The target is a bacterial cupin type-2 domain-containing protein.

Target sequence: MNKQNLFHNIPGSLPAELLQTLAGNAQVRIERIVSRGHSSPEDFWYDQEQHEFVLLVQGEAELEFQNPAERLRLLAGDWLVIPARRRHRVVRTDMHQDTVWLAVFY

Starting minibinder sequence: GEEFMKQLVKEFFELVEAKDLDSSEEAMELAEEFLESKGVLKAFMADEKLMVKFYHLATMFYRKVKQGQKGLTAEKGYELLIKN

Folding the sequences together gives this model.
Amino acid sequence: MNKQNLFHNIPGSLPAELLQTLAGNAQVRIERIVSRGHSSPEDFWYDQEQHEFVLLVQGEAELEFQNPAERLRLLAGDWLVIPARRRHRVVRTDMHQDTVWLAVFY
Amino acid sequence: GEEFMKQLVKEFFELVEAKDLDSSEEAMELAEEFLESKGVLKAFMADEKLMVKFYHLATMFYRKVKQGQKGLTAEKGYELLIKN
Repeated sequence: MNKQNLFHNIPGSLPAELLQTLAGNAQVRIERIVSRGHSSPEDFWYDQEQHEFVLLVQGEAELEFQNPAERLRLLAGDWLVIPARRRHRVVRTDMHQDTVWLAVFY
Repeated sequence: GEEFMKQLVKEFFELVEAKDLDSSEEAMELAEEFLESKGVLKAFMADEKLMVKFYHLATMFYRKVKQGQKGLTAEKGYELLIKN
């Protein structure tokens, strides 16, 4: 068995968010996401086919949802399920440390 | 020009779609290889804002392929690339 760590193997240069598949099958995808002050492009909304369980492991972030409008601040340990087709964007991420997320798409 | 850039973005999206990538880092590496194959990597690298936007585009196309992002098309990708 090979143990791995969410905080290891993060590149020193991160021009955009780093997304990495950790595990999965035909129905489920588990990803690590690393943000370094990155945010969604202006007026761009994610609109995904799958549900997303997302846990913020380190750092902080602010999410914005549409229909109905809502903003949520996430701190380490916070998690939520973003339902499929629920439009959302990342308003900001921590400017002082990497934000590390664990996401499960199902 | 505009037609060249639109075609470039379309071809890159199709390339990402055809590959079975496991990370956005691989998509960014693919972007560099692609731009080199088109003879424009040096020009993109000389324009730091443009190159960073293309890395973002690579990450977004990776998301589209892996997560089924609705509304992210090659045309939308081009619009995001040229947006100031």

All structures here, and all verdicts on whether a change strengthens, weakens or maintains binding, are computed rather than measured.

What does M60->Q/K66->S/Q67->S, in helix 4 of the starting binder, do?

The predicted effect is negative, so the starting design remains the parent. Q60 keeps methionine's contact with target F44 but not with target P41. S66 removes a positive charge near target R29, while S67 loses the hydrogen bond to target E31. Binder R63 gains a salt bridge to that glutamate, and binder G68 loses its bond to target R85. The losses may outweigh the gains, but no single mutation can be blamed.

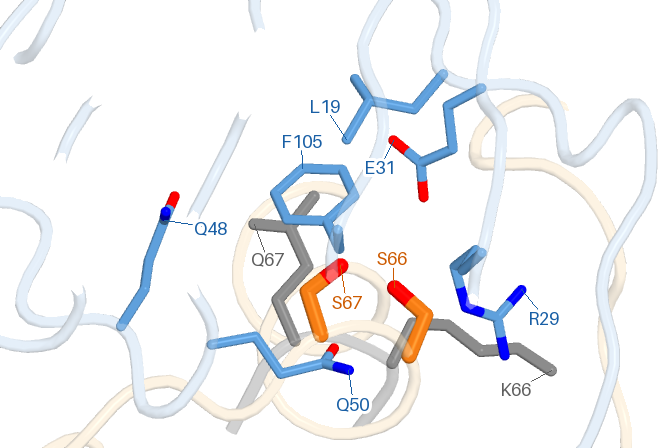
Q67->S and K66->S near target R29, E31 and F105, with old side chains gray, new ones orange and target residues blue. The close-ups each come from a single predicted structure, whose polar contacts are dashed; a bond that most other predictions lack is treated as absent in the text.

How does H56->Q, in the same helix, fare?

It is predicted to bind better and becomes the parent. Histidine rests against target A16 and hydrogen-bonds to the backbone of target P15, whereas glutamine keeps only the alanine contact. The contacts do not explain the improvement.

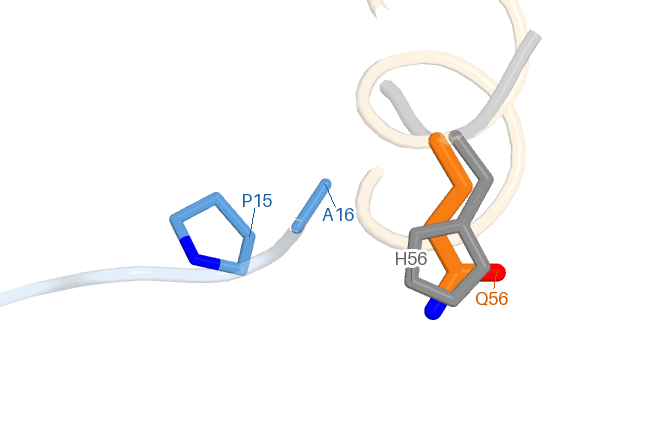
H56->Q beside target P15 and A16.

What follows from V52->K, a turn earlier in helix 4?

The mutation is predicted to be tolerated, without benefit, and is not kept. Valine and lysine both merely graze target P15, so this position probably lies too near the rim to matter much.

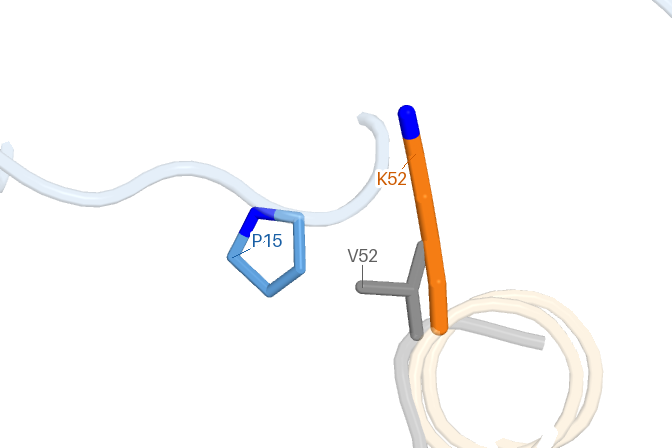
V52->K beside target P15.

What if Y62->K replaces an aromatic ring in helix 4 with a charged chain?

The modelled interaction gets much weaker, and the parent stands. Tyrosine lies against target L19 and hydrogen-bonds to target T21. Lysine trades these for a salt bridge with target E31, while binder R63 loses its hold on target E17 and L19. A new charge pair seems a poor substitute for a ring covering a hydrophobic spot on the target's strands.

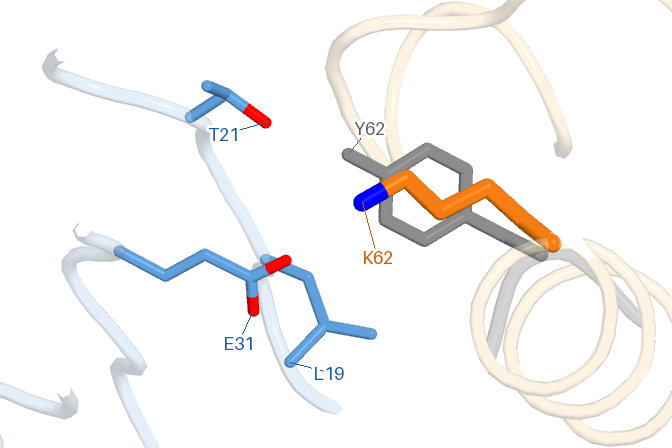
Y62->K with target L19, T21 and E31.

Does L80->Y, in helix 5, change anything?

Predicted binding stays about level, so the parent keeps its leucine. That residue only brushes target P41 and F44. Tyrosine settles against the proline, and binder K83 gains a salt bridge with target E42, but these additions along a target loop apparently count for little.

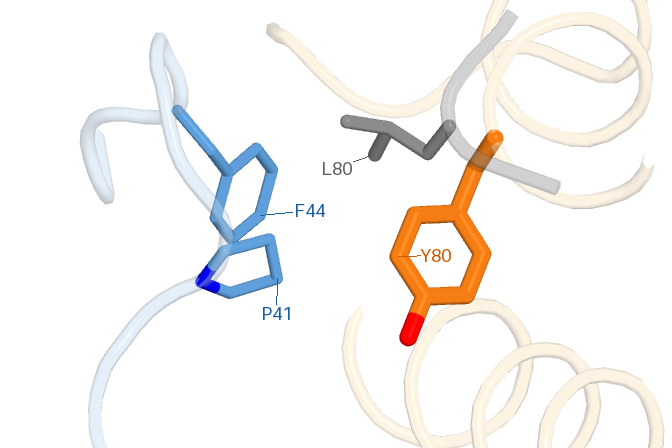
L80->Y near target P41 and F44.

What is the effect of R63->I/K83->E, in helix 4 and the binder's tail?

This step is predicted to be neutral and is not carried forward. Isoleucine still touches target L19 but gives up arginine's salt bridge to target E17 and its contact with target Y46. Position 83 loses a marginal contact with target E42, and binder Q56 gains a bond to the backbone of target P15. The R63 salt bridge therefore looks dispensable, at least in this combination.

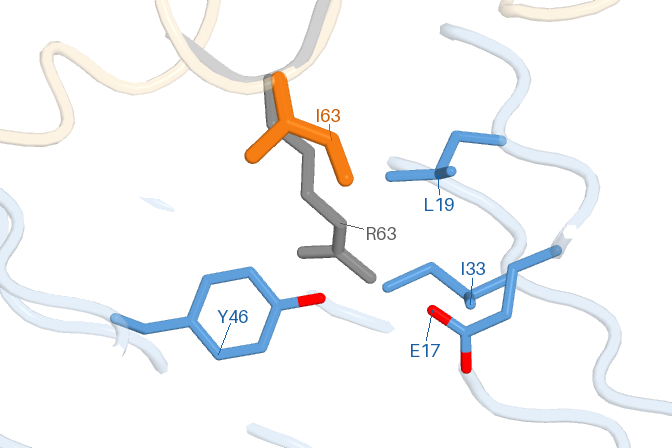
R63->I among target E17, L19, I33 and Y46.

How does the binder respond to M60->F/K70->I, in helix 4 and the loop after it?

The pair is expected to enhance affinity and joins the parent. F60 touches target F44, though no longer target P41. I70 preserves the backbone pairing with target D47 and the contact with target R85, and also reaches target E49, whose backbone now bonds to that of binder G68. A branched side chain may hold the loop in a shape suited to backbone pairing, although this step alone cannot divide the credit.

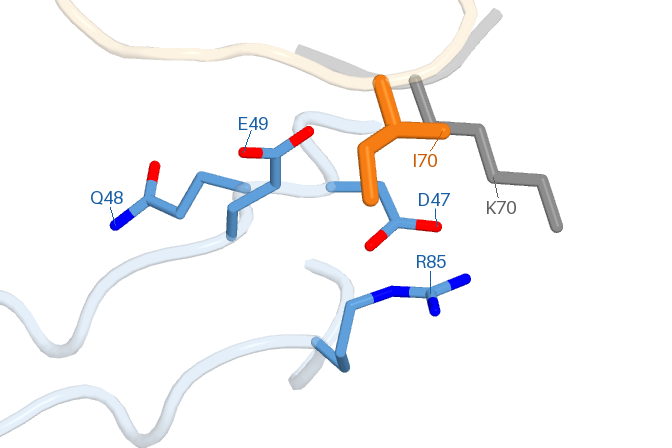
K70->I with target D47, Q48, E49 and R85.

What happens with Q69->L/I70->K, both in that loop?

The variant is predicted to bind worse and is dropped. Leucine still lies against target Y46 and Q48, but cannot make glutamine's hydrogen bonds to target Q48 and the D47 backbone. With lysine back at 70, the loop's links to target E49 disappear, and binder L72 also leaves target F44. Either mutation could contribute.

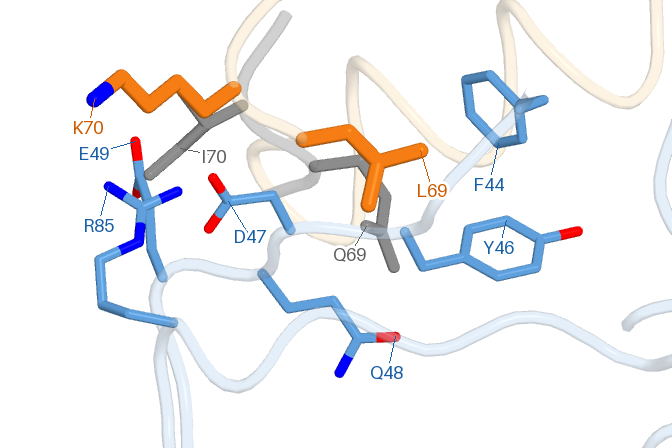
Q69->L and I70->K near target Y46, D47, Q48, E49 and R85.

What does the reversion F60->M do by itself?

It is predicted to be tolerated, and the parent retains F60. Methionine makes no lasting target contact here, and binder L80 also slips off target F44. Since the phenylalanine can go at little cost, the earlier gain from M60->F/K70->I probably comes mainly from the isoleucine.

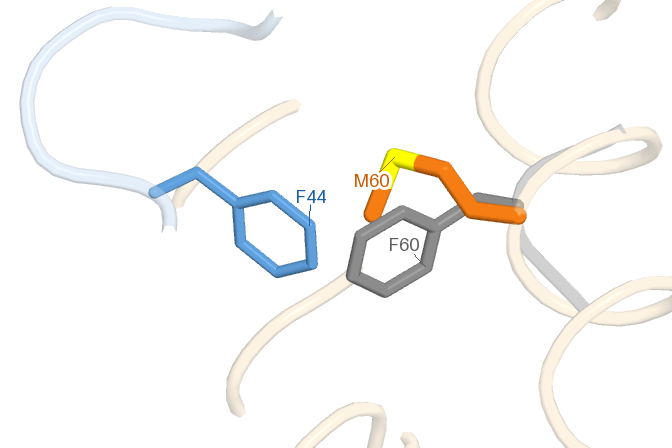
F60->M beside target F44.

Where does R63->V/Q69->M, in helix 4 and the following loop, lead?

It is expected to reduce affinity, leaving the parent unchanged. Valine touches target L19 and Y46 but cannot pair with target E17. Methionine lies against target F44 and Y46 without glutamine's hydrogen bonds, and binder Q56 and T59 lose target A16. Because isoleucine is tolerated at 63 and both steps replacing Q69 fare worse, the missing glutamine is the likelier cause, though it is never tested alone.

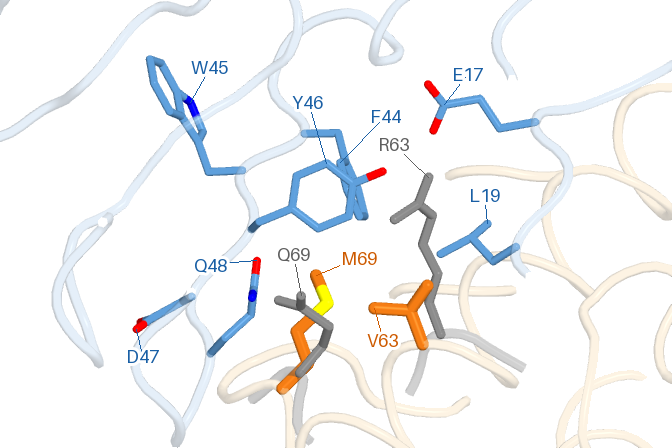
R63->V and Q69->M with target E17, L19, F44, Y46, D47 and Q48.

What comes of placing larger side chains in helix 4 with V52->F/T59->K?

The predicted effect is strongly negative, and neither mutation is kept. F52 makes fuller contact with target P15. Where threonine touches only target A16, lysine extends to target E17 and L19 and forms a salt bridge with the glutamate, which binder R63 loses. The bonds from binder Q56 to target P15 and from binder G68 to target E49 also vanish. The added bulk may unsettle the binder's seating.

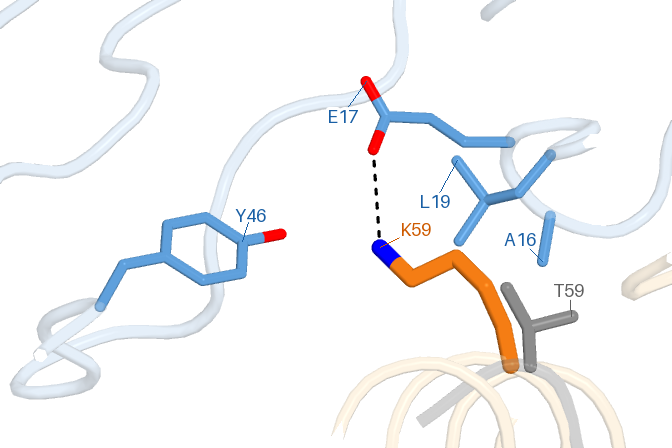
T59->K among target A16, E17, L19 and Y46.

How does D22->L/Y62->Q/L72->A, spanning two binder loops and helix 4, turn out?

It is predicted to be severely damaging and is discarded. The variant cannot be placed reliably on the target, so its contacts are unknown. In the parent, D22 pairs backbones with target T21, Y62 engages target L19 and T21, and L72 touches target F44. Losing the tyrosine is a plausible cause, given Y62->K, but the other mutations may share the blame.

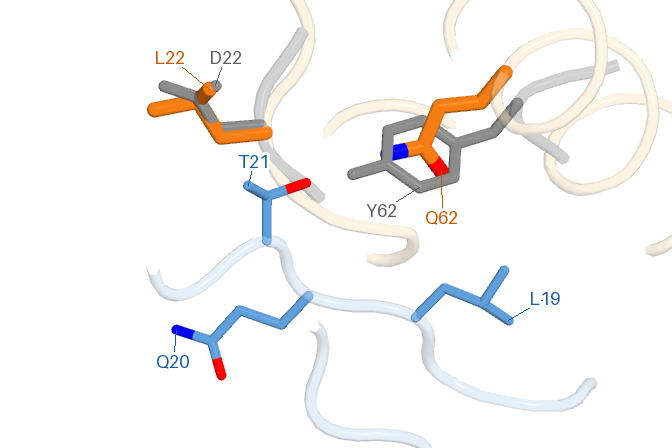
D22->L and Y62->Q with target L19, Q20 and T21.

And T59->W alone, in helix 4?

This variant is predicted to bind far worse, so threonine stays. Tryptophan spreads from target A16 to E17, L19 and Y46 and bonds to the backbone of target E17. Meanwhile binder Q56 loses target P15 and A16, and binder R63 loses its salt bridge. Together with the lysine variant, this suggests that position 59 has room only for a small residue, however many contacts a large one makes.

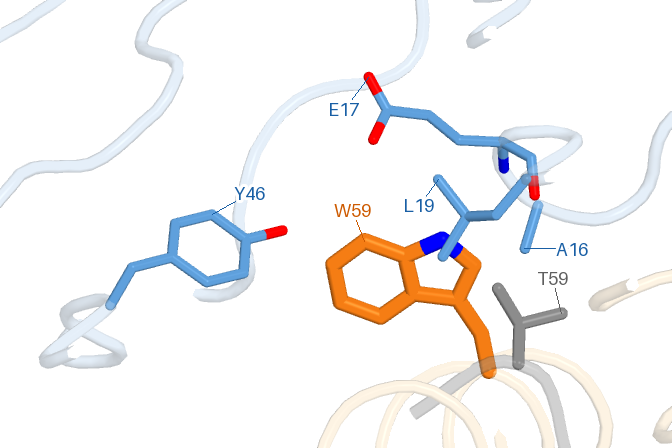
T59->W among target A16, E17, L19 and Y46.

What results from S24->K/K66->L, in helices 2 and 4?

A large drop in affinity is expected, and the parent stands. No dependable bound arrangement emerges. The parent's S24 hydrogen-bonds to the backbone of target E17 and L19, an approach that may be too close for lysine. Leucine at 66 would remove a like charge near target R29, but any benefit from that does not rescue the pair.

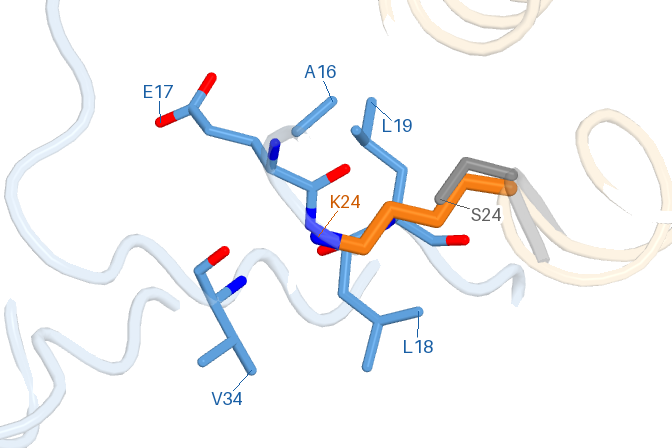
S24->K, overlaid on the parent's pose, near target A16, E17, L18 and L19.

What about M28->W/F60->M/L72->F, in helix 2, helix 4 and the loop beyond?

This step is predicted to be advantageous and gives the new parent. M28 touches only target P15, whereas tryptophan lies along target L14, P15, A16, E17 and L18. M60 meets target F44 and Y46, and F72 keeps leucine's contact with target F44. Binder Q56 loses its contacts, and binder R63 its hydrogen bond to target Y46. The broad ring covering the target loop is an appealing explanation, and F60->M is neutral alone, but W28 and F72 are never tested apart.

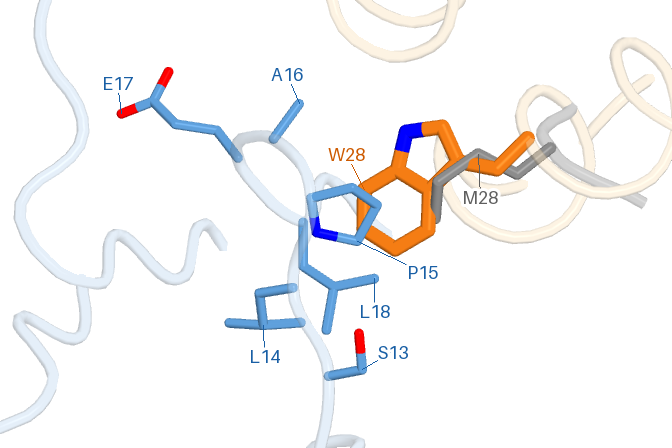
M28->W alongside target residues S13 to L18.

How does S24->H/G68->K/I70->Q, in helix 2 and the loop after helix 4, compare with this parent?

The modelled interaction becomes far weaker, and the mutations are dropped. Without a trustworthy complex, only the parent's contacts offer clues: S24 bonds to the backbone of target E17 and L19, G68 to that of target E49, and I70 to that of target D47. Larger residues at 24 and 68 may obstruct these close approaches, and the apparently helpful isoleucine is gone too. Their separate effects are unknown.

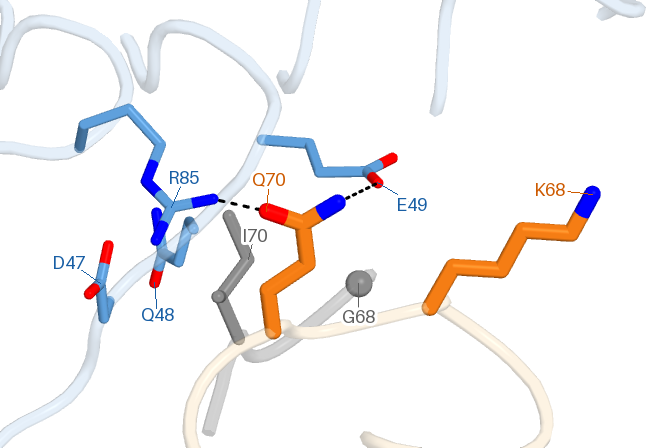
G68->K and I70->Q with target D47, Q48, E49 and R85.

The best design overall carries M28->W/H56->Q/K70->I/L72->F, with position 60 back at its original methionine. It is predicted to bind far better than the start, and its interface is modelled with confidence.

Final sequence: GEEFMKQLVKEFFELVEAKDLDSSEEAWELAEEFLESKGVLKAFMADEKLMVKFYQLATMFYRKVKQGQIGFTAEKGYELLIKN

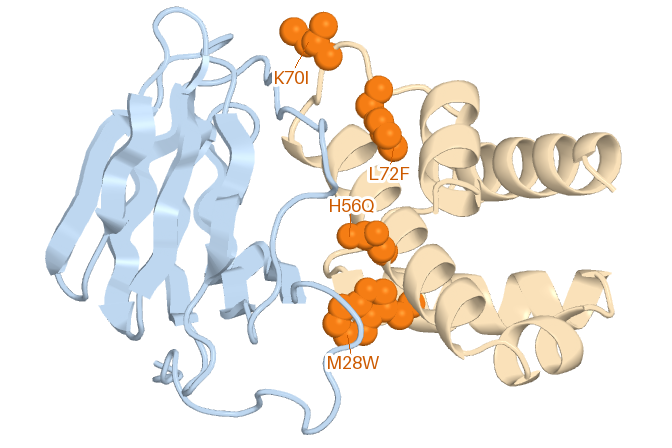
The whole final complex, with the target pale blue, the binder pale orange and side chains that differ from the start as orange spheres.

The predictions favor a binder that hydrogen-bonds to the target's backbone in two regions. Binder D22 and S24 follow the target from E17 to T21, while binder G68, Q69 and I70 follow it from D47 to E49. These segments appear to want small residues at 24 and 68, a hydrogen-bonding glutamine at 69, and isoleucine rather than lysine at 70, although the evidence comes mostly from combined mutations.

Around those bonds, the predictions favor well-fitted hydrophobic contact: tyrosine at 62 over target L19, and probably tryptophan at 28 along target L14 to L18, with phenylalanine at 72 against target F44. Methionine or phenylalanine serves at 60, glutamine is preferred to histidine at 56, and glutamine at 67 reaches target E31. Positions 52 and 80 seem more permissive. The things to avoid are bulk at 59, losing the ring at 62, crowding the backbone-pairing segments, and giving up a snug fit for a new salt bridge.